Side-chain preferences of a minibinder against a Shewanella YqcC-like protein

The target is a YqcC-like domain-containing protein from Shewanella, and the sequence used here may be just one domain of it. Its binding site is built from helices and loops, with many aromatic and aliphatic side chains and a few polar groups among them.

Target sequence: MRTVNAREKLLALETELAKQGLLSTVAPTEQALASTTPFACDVMPFEQWLQFIFLPKMHYLIDNQMPLPTAISIAPMAEHVWAANIEYKRVIQLLTELDALLSHAP

Starting binder, a 90-residue helical miniprotein: SREEARQRRLTVMALYAMLWWLQVDMNLDEIESEAELQAILATLDELEALAKKVEGELRRKLEDVVRKGRRNVRRRIREVREERRRRGES

Structure prediction before any mutation:
């Protein structure tokens, strides 16, 4: 049930990202994709991190019935990055709902 | 002001720390090195110290990330140790 709800939120997020023109057709470099350092988010724009890191990995976890993350707080970064972009309000709302869905693990 | 600038930097650091943990958490089952897992625990200790410098809702969120993060890393360490015993590596 929780994984079905998570999949639905991921798909809605992807739809809204596409609608807002936030998806890229050009993938980041392999070096940028391999970065896991805690304070190097400026190596990859936040929307590209969503598109090329977060979303594919979440679908992979769901597809393989692996544990989903339970310590998730993405929405605050979206609020920070897009503070001046009221057109992205629905993207932020979907991330807020996703944070809540995954963070309420038993 | 200097205090406002400091608080903005702490806010940005906390936001990045939460994304870093999510990236670790999503890949946690692929980490087989106990040394790497212990280093991640040490980084979570640094995030706890950071959380004490931040206020309000952001502090609460970061503290929750640290708490859940430690639980997940410790679970993974146990799994790695068990896998090592099964393979006879001790």
């Amino acid at each position: 049930m929780r994984t079905v709800n998570a999949r639905e939120k991921l798909l809605a997020l992807e739809t809204e990202l596409a609608k807002q023109g936030l998806l890229s057709t050009v993938a980041p470099t392999e070096q940028a994709l391999a970065s896991t350092t805690p304070f190097a988010c400026d190596v990859m724009p936040f929307e590209q991190w969503l598109q090329f890191i977060f979303l594919p990995k979440m679908h992979y976890l769901i597809d393989n019935q692996m544990p989903l993350p339970t310590a998730i707080s993405i929405a605050p970064m979206a609020e920070h990055v897009w503070a001046a972009n009221i057109e992205y309000k629905r993207v932020i709302q979907l991330l807020t709902e996703l944070d809540a869905l995954l963070s309420h693990a038993p | 002001s200097r205090e406002e600038a400091r608080q903005r930097r702490l806010t940005v650091m906390a936001l990045y720390a939460m994304l870093w943990w999510l990236q670790v958490d999503m890949n946690l089952d692929e980490i087989e090195s106990e040394a790497e897992l212990q280093a991640i625990l040490a980084t979570l200790d640094e995030l706890e110290a950071l959380a004490k410098k931040v206020e309000g809702e952001l502090r609460r969120k970061l503290e929750d990330v640290v708490r859940k993060g430690r639980r997940n890393v410790r679970r993974r360490i146990r799994e790695v140790r068990e896998e090592r015993r099964r393979r006879g590596e001790s």

The binder's first helix supplies most of the starting interface. It meets the target's loops around Pro38 and Pro69, as well as helical residues such as Trp49, Phe54, Lys57 and Met77. All structures and binding effects below are model predictions, so experiments might show something different. Each variant is made from, and compared with, the best design so far, which I call the working design.

1. The likely effect of Arg8Ala is that binding gets stronger. Position 8 is in the binder's first helix, and neither arginine nor alanine holds a lasting contact with the target, so the contacts don't explain the gain. Alanine's strong preference for helices may play a part. The mutation is carried into the working design.

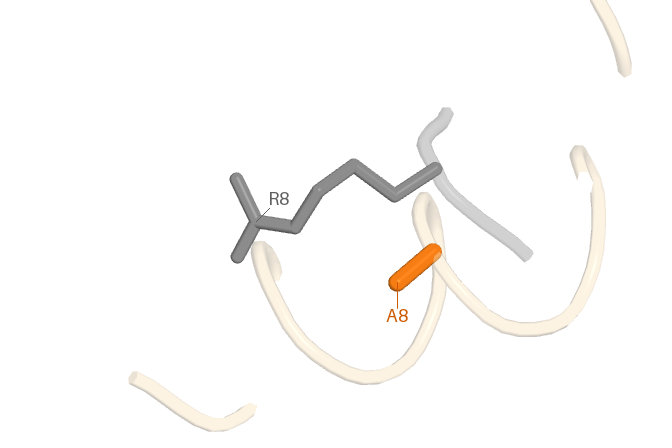
Arg8Ala, with the old side chain gray and the new one orange; target residues, blue in the close-ups, are too distant to appear here. Only one of the repeated predictions is pictured each time, with dashes for its possible hydrogen bonds; the description keeps to bonds found in a majority of the models.

2. What Met26Arg is predicted to do to binding is weaken it greatly. The methionine, in the first helix, lies among the target's Phe54, Lys57, Met58, Leu61 and Pro69. With arginine there, the binder can no longer be placed reliably on the target. A plausible reason is that a positive charge suits neither this mostly nonpolar patch nor its lysine. Methionine stays.

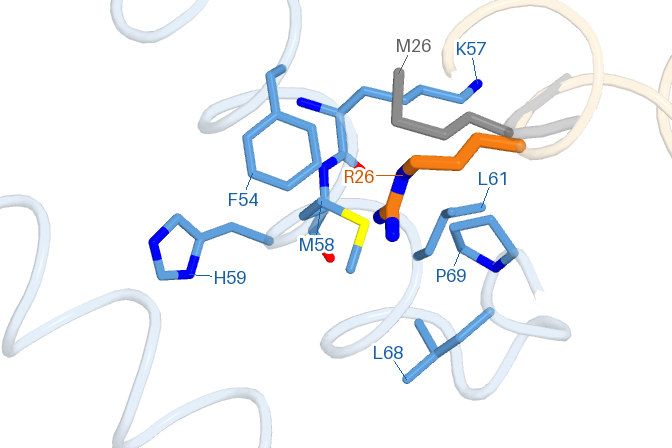
Met26Arg laid onto the earlier design's pose, with target residues including Phe54, Lys57, Met58, Leu61 and Pro69.

3. Relative to the working design, Leu15His sharply weakens the predicted association. Both side chains reach from the first helix to the target's Pro76, Met77 and His80, so the trouble may be that a flat, polar ring suits this surface less well than leucine. Elsewhere, binder Val12 and Leu47 gain contacts, but binder Met18 loses target Ser73 and Pro76, and binder Asp25 loses its hydrogen bond to the backbone of target Thr70. Leucine is retained.

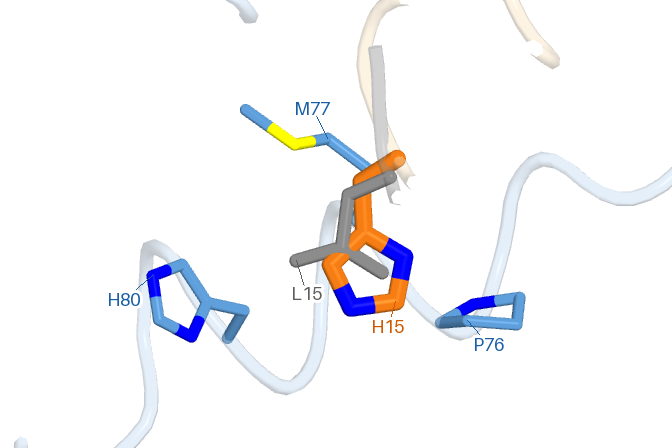
Leu15His beside target Pro76, Met77 and His80.

4. The expected effect of Met18Tyr is much weaker binding. This first-helix methionine rests against target Ser73 and Pro76. Tyrosine keeps Ser73 and hydrogen-bonds to its backbone, but gives up Pro76. Although some contacts appear elsewhere, binder Trp20 loses its hydrogen bond to the backbone of target Thr36, and binder Trp21 and Asp25 lose their packing against target Ala71 and Pro69, respectively. The rigid ring may shift how the helix sits, at a cost the new hydrogen bond cannot repay. The mutation is dropped.

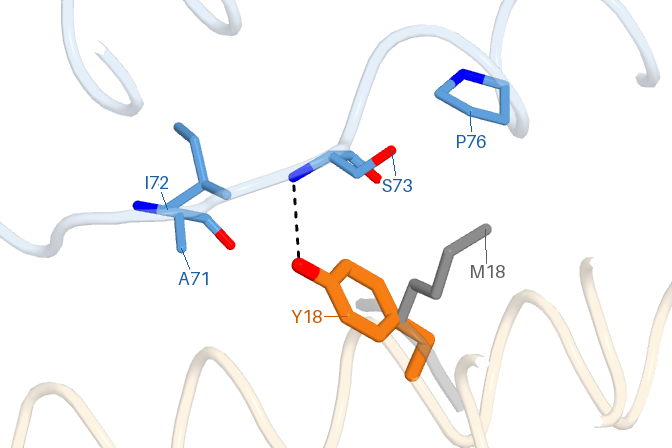
Met18Tyr with target Ala71, Ile72, Ser73 and Pro76.

5. What Met26Val does to modelled binding is weaken it severely. Valine still touches target Lys57, Leu61 and Pro69, but no longer reaches Phe54 or Met58. Hydrogen bonds from binder Asp25 and Asn72 to target Thr70 also disappear. Taken with the arginine result, this suggests that the position needs length as well as nonpolar character. Valine's branching near the backbone is also less welcome in a helix. The working design keeps methionine.

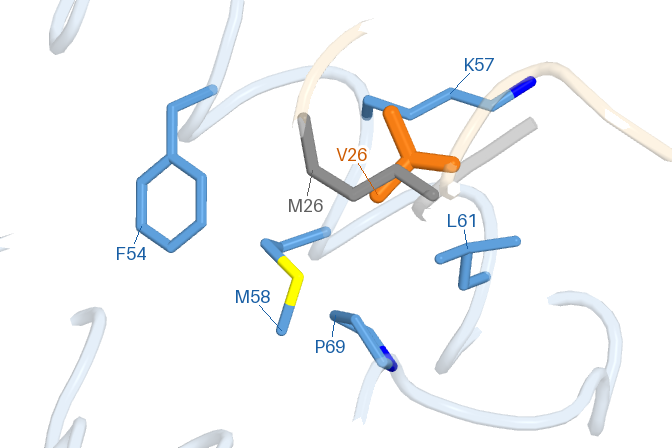
Met26Val with target Phe54, Lys57, Met58, Leu61 and Pro69.

6. Compared with the working design, Ala17Trp weakens the computed association. Neither residue at this first-helix position engages the target consistently, and the only contact change is a new hydrogen bond from binder Lys68 to the backbone of target Thr70. That doesn't account for the loss, though so large a ring may be awkward to accommodate. Alanine remains.

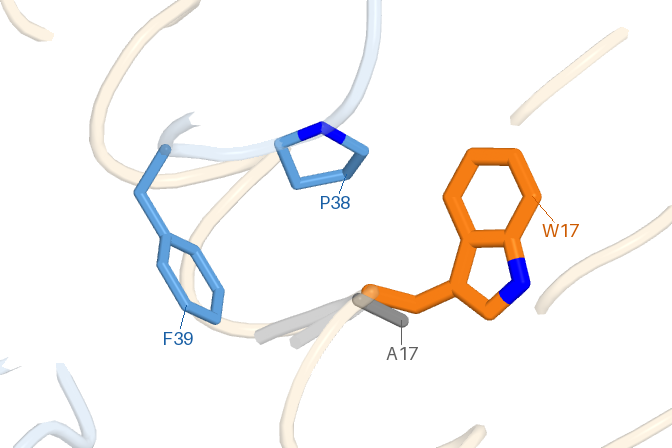
Ala17Trp near target Pro38 and Phe39.

7. The likely effect of Leu22Glu is that binding gets far weaker. The leucine projects from the first helix into a hydrophobic pocket formed by target Trp49, Phe54, Pro69, Ile72 and Ile74. The glutamate variant yields no dependable bound arrangement, probably because a carboxylate would have to shed its water there with no countercharge to meet. It is set aside.

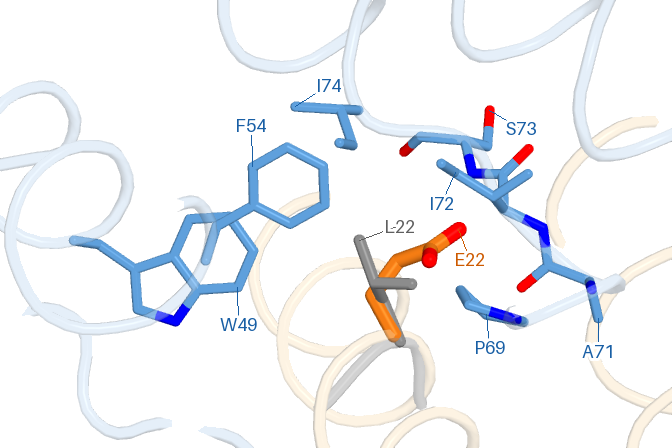
Leu22Glu superimposed on the earlier design's pose, among target residues including Trp49, Phe54, Pro69, Ile72 and Ile74.

8. What Lys61Tyr is expected to do to binding is weaken it substantially. This position is in the binder's third helix, and both lysine and tyrosine lean against target Pro76. The contacts therefore offer no explanation. Aromatic rings often pair well with proline, but that rule of thumb is no guide here, and lysine stays.

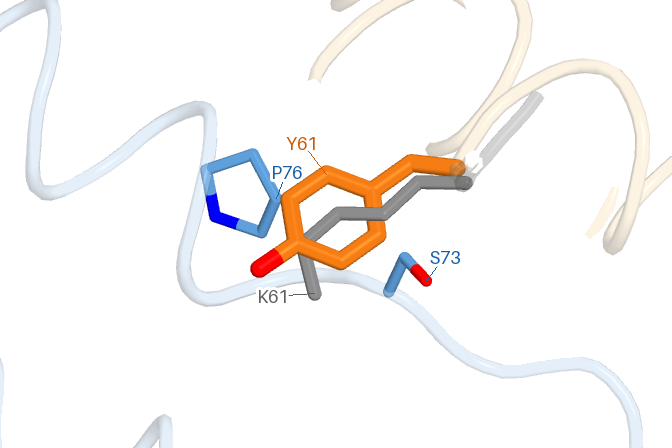
Lys61Tyr beside target Ser73 and Pro76.

9. Relative to the working design, Gln23Trp greatly weakens the modelled association. The first-helix glutamine hydrogen-bonds to target Trp49 and lies against Ile53. Tryptophan keeps Ile53 and adds target Thr36, but forfeits the hydrogen bond. Binder Met18 also parts from target Pro76, and binder Asn72 from target Thr70. My reading is that added bulk cannot replace a well-placed polar group. Glutamine is kept.

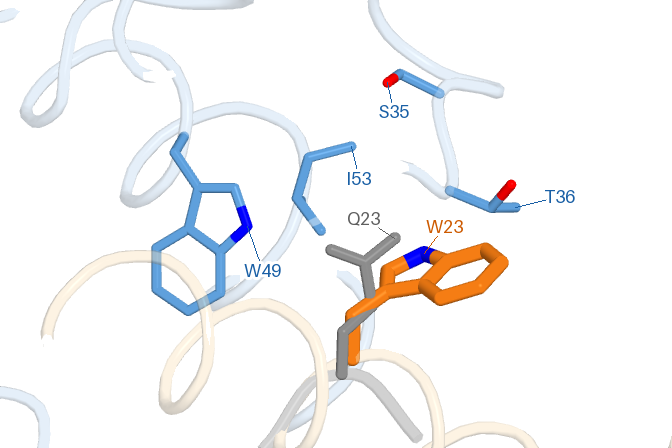
Gln23Trp with target Ser35, Thr36, Trp49 and Ile53.

10. The predicted effect of Leu22Arg is much weaker binding. Where leucine fills the pocket around target Trp49, Phe54 and Ile74, arginine leaves the binder's position uncertain. Since both signs of charge fare badly, the likely problem is the loss of a fitted hydrophobic side chain, with arginine's length perhaps adding to it. The working design is unchanged.

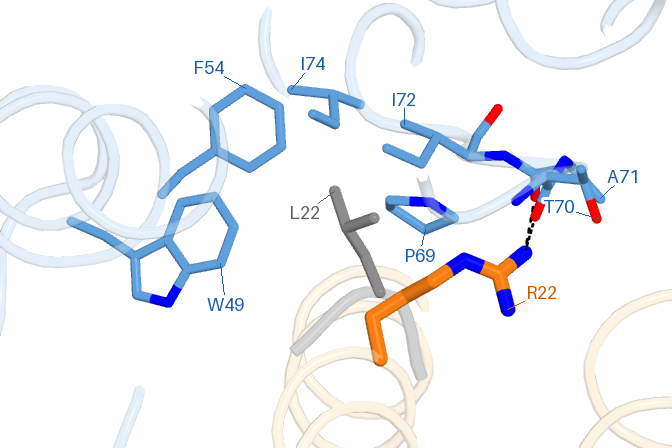
Leu22Arg with target residues including Trp49, Phe54, Pro69, Ile72 and Ile74.

11. What Leu22His does to predicted binding is weaken it markedly. Histidine touches target Ile72 and hydrogen-bonds to the backbone of target Ser73, but loses leucine's contacts with Trp49, Phe54, Pro69 and Ile74. Binder Met18, Trp21 and Asp25 lose contacts too, while binder Tyr16 and Leu47 gain some. A polar contact appears to be a poor trade for filling the pocket, so leucine remains.

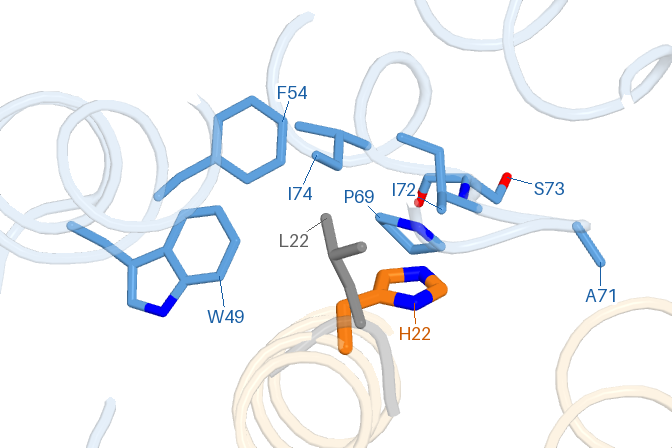
Leu22His with target residues including Trp49, Phe54, Ile72 and Ser73.

12. Against the working design, Leu19Phe gives a far weaker computed association. The first-helix leucine contacts target Phe46, Trp49, Ile74 and Met77, whereas phenylalanine keeps only the aromatic partners. Binder Met18, Gln23 and Asn72 also lose their respective contacts with target Pro76, Ile53 and Thr70. Both side chains are hydrophobic, which points to size and shape as the issue. The mutation is not kept.

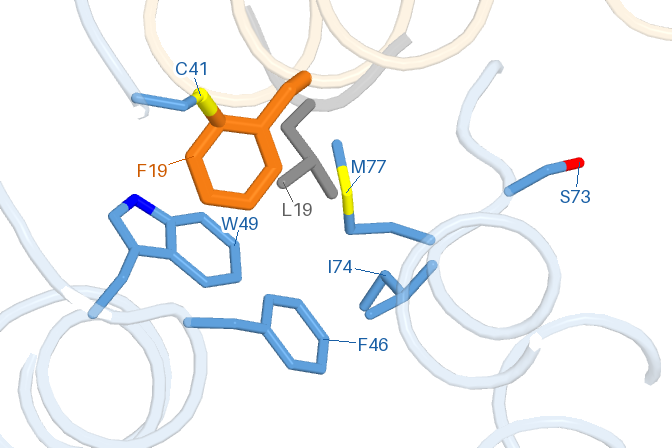
Leu19Phe with target residues including Phe46, Trp49, Ile74 and Met77.

13. The likely effect of Leu22Phe is that binding gets much weaker. No trustworthy bound structure emerges, so there are no new contacts to compare with leucine's fit between target Trp49, Phe54, Pro69, Ile72 and Ile74. Hydrophobicity alone seems insufficient. Together with glutamate, arginine and histidine, this result suggests a pocket that selects for a compact aliphatic shape. Leucine stays.

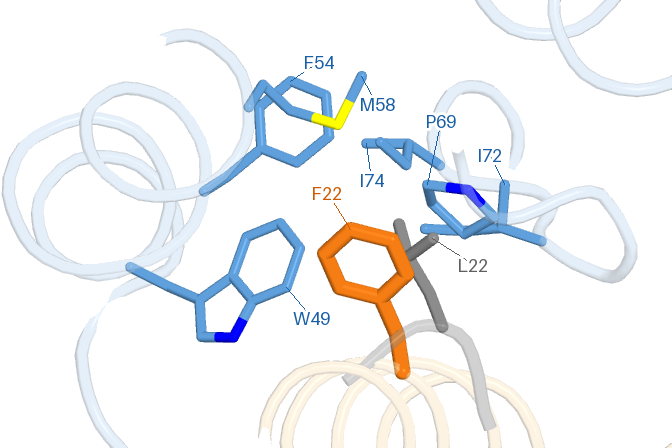
Leu22Phe with target Trp49, Phe54, Met58, Pro69, Ile72 and Ile74.

14. What Asp29Ile is predicted to do to binding is strengthen it. This first-helix position sits at the rim of the interface, where aspartate only grazes target Pro67 and isoleucine brushes both Met66 and Pro67. Binder Trp20 also gains packing against target Thr36. Replacing a charge beside a nonpolar stretch of loop may help, although such light contacts make that explanation tentative. Asp29Ile joins Arg8Ala in the working design.

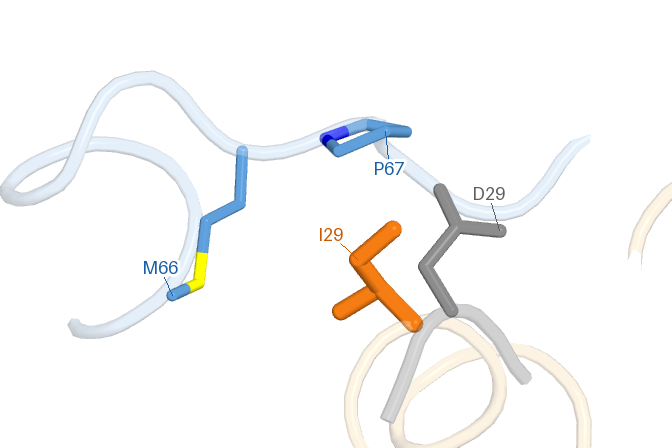
Asp29Ile near target Met66 and Pro67.

15. Relative to the working design, Ala17Gln leaves the predicted association about the same. Either residue makes only glancing contact with target Pro38. Other contacts are reshuffled: for example, binder Tyr16 picks up target Phe39 as binder Met13 loses it. The position seems to tolerate a flexible, medium-sized side chain better than bulky tryptophan. With no clear gain, alanine is retained.

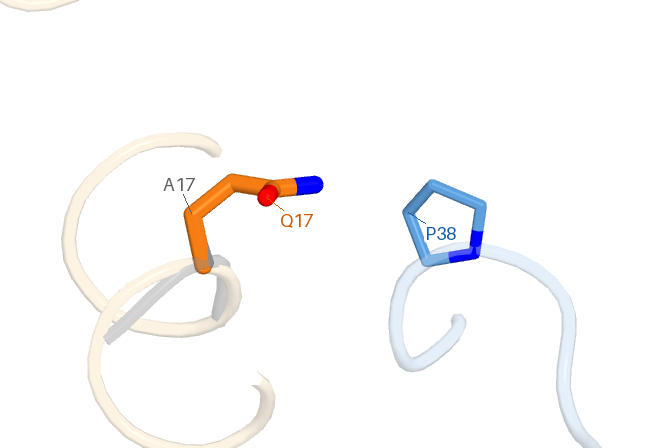
Ala17Gln near target Pro38.

16. The expected effect of Trp21Ile is stronger binding. The first-helix tryptophan lies against target Ala71 and hydrogen-bonds to its backbone, while isoleucine hardly reaches it. However, binder Asp25 now packs against target Ala71 and binder Val65 against target Ile72, although binder Met18 loses target Ser73. The smaller side chain may let its neighbours settle closer to this loop. The mutation is carried forward.

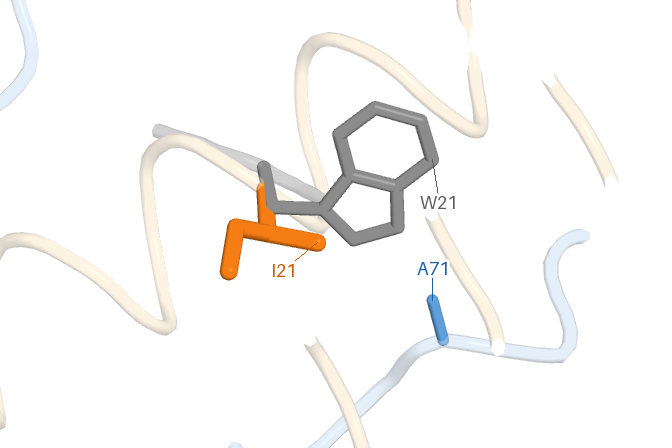
Trp21Ile beside target Ala71.

The best design overall combines Arg8Ala, Trp21Ile and Asp29Ile. It is predicted to bind far better than the start, and its interface is modelled with confidence.

Final sequence: SREEARQARLTVMALYAMLWILQVDMNLIEIESEAELQAILATLDELEALAKKVEGELRRKLEDVVRKGRRNVRRRIREVREERRRRGES

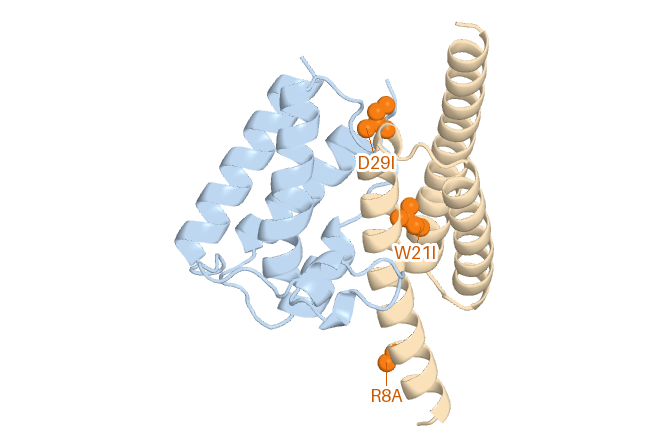
The final complex, with the target pale blue, the binder pale orange and the changed binder side chains Ala8, Ile21 and Ile29 as orange spheres.

For this target, the predictions favor a helix that presents closely fitted, nonaromatic hydrophobic side chains at the heart of the site. That means leucine at binder position 22 for the pocket around target Trp49 and Phe54, leucine at 19 for target Phe46, Trp49, Ile74 and Met77, and leucine at 15 for target Pro76, Met77 and His80. Flexible methionine is preferred at 26, where it reaches target Phe54 and Met58, and at 18, beside target Pro76.

Around that core, the predictions favor keeping binder Gln23, which hydrogen-bonds to target Trp49, and binder Lys61. The final model also has binder Trp20 bonded to the backbone of target Thr36, binder Asp25 to the backbone of target Thr70 and Ala71, and binder Asn27 and Glu30 paired with target Lys57, though no variant tests these directly.

The predicted gains come from the edge of the interface or beyond it, with alanine at binder position 8 and isoleucine at 21 and 29. What the predictions disfavor is charge or polarity in the hydrophobic core, a short side chain at 26, and aromatic rings at 15, 17, 18, 19, 22, 23 or 61, even when the ring brings a new hydrogen bond.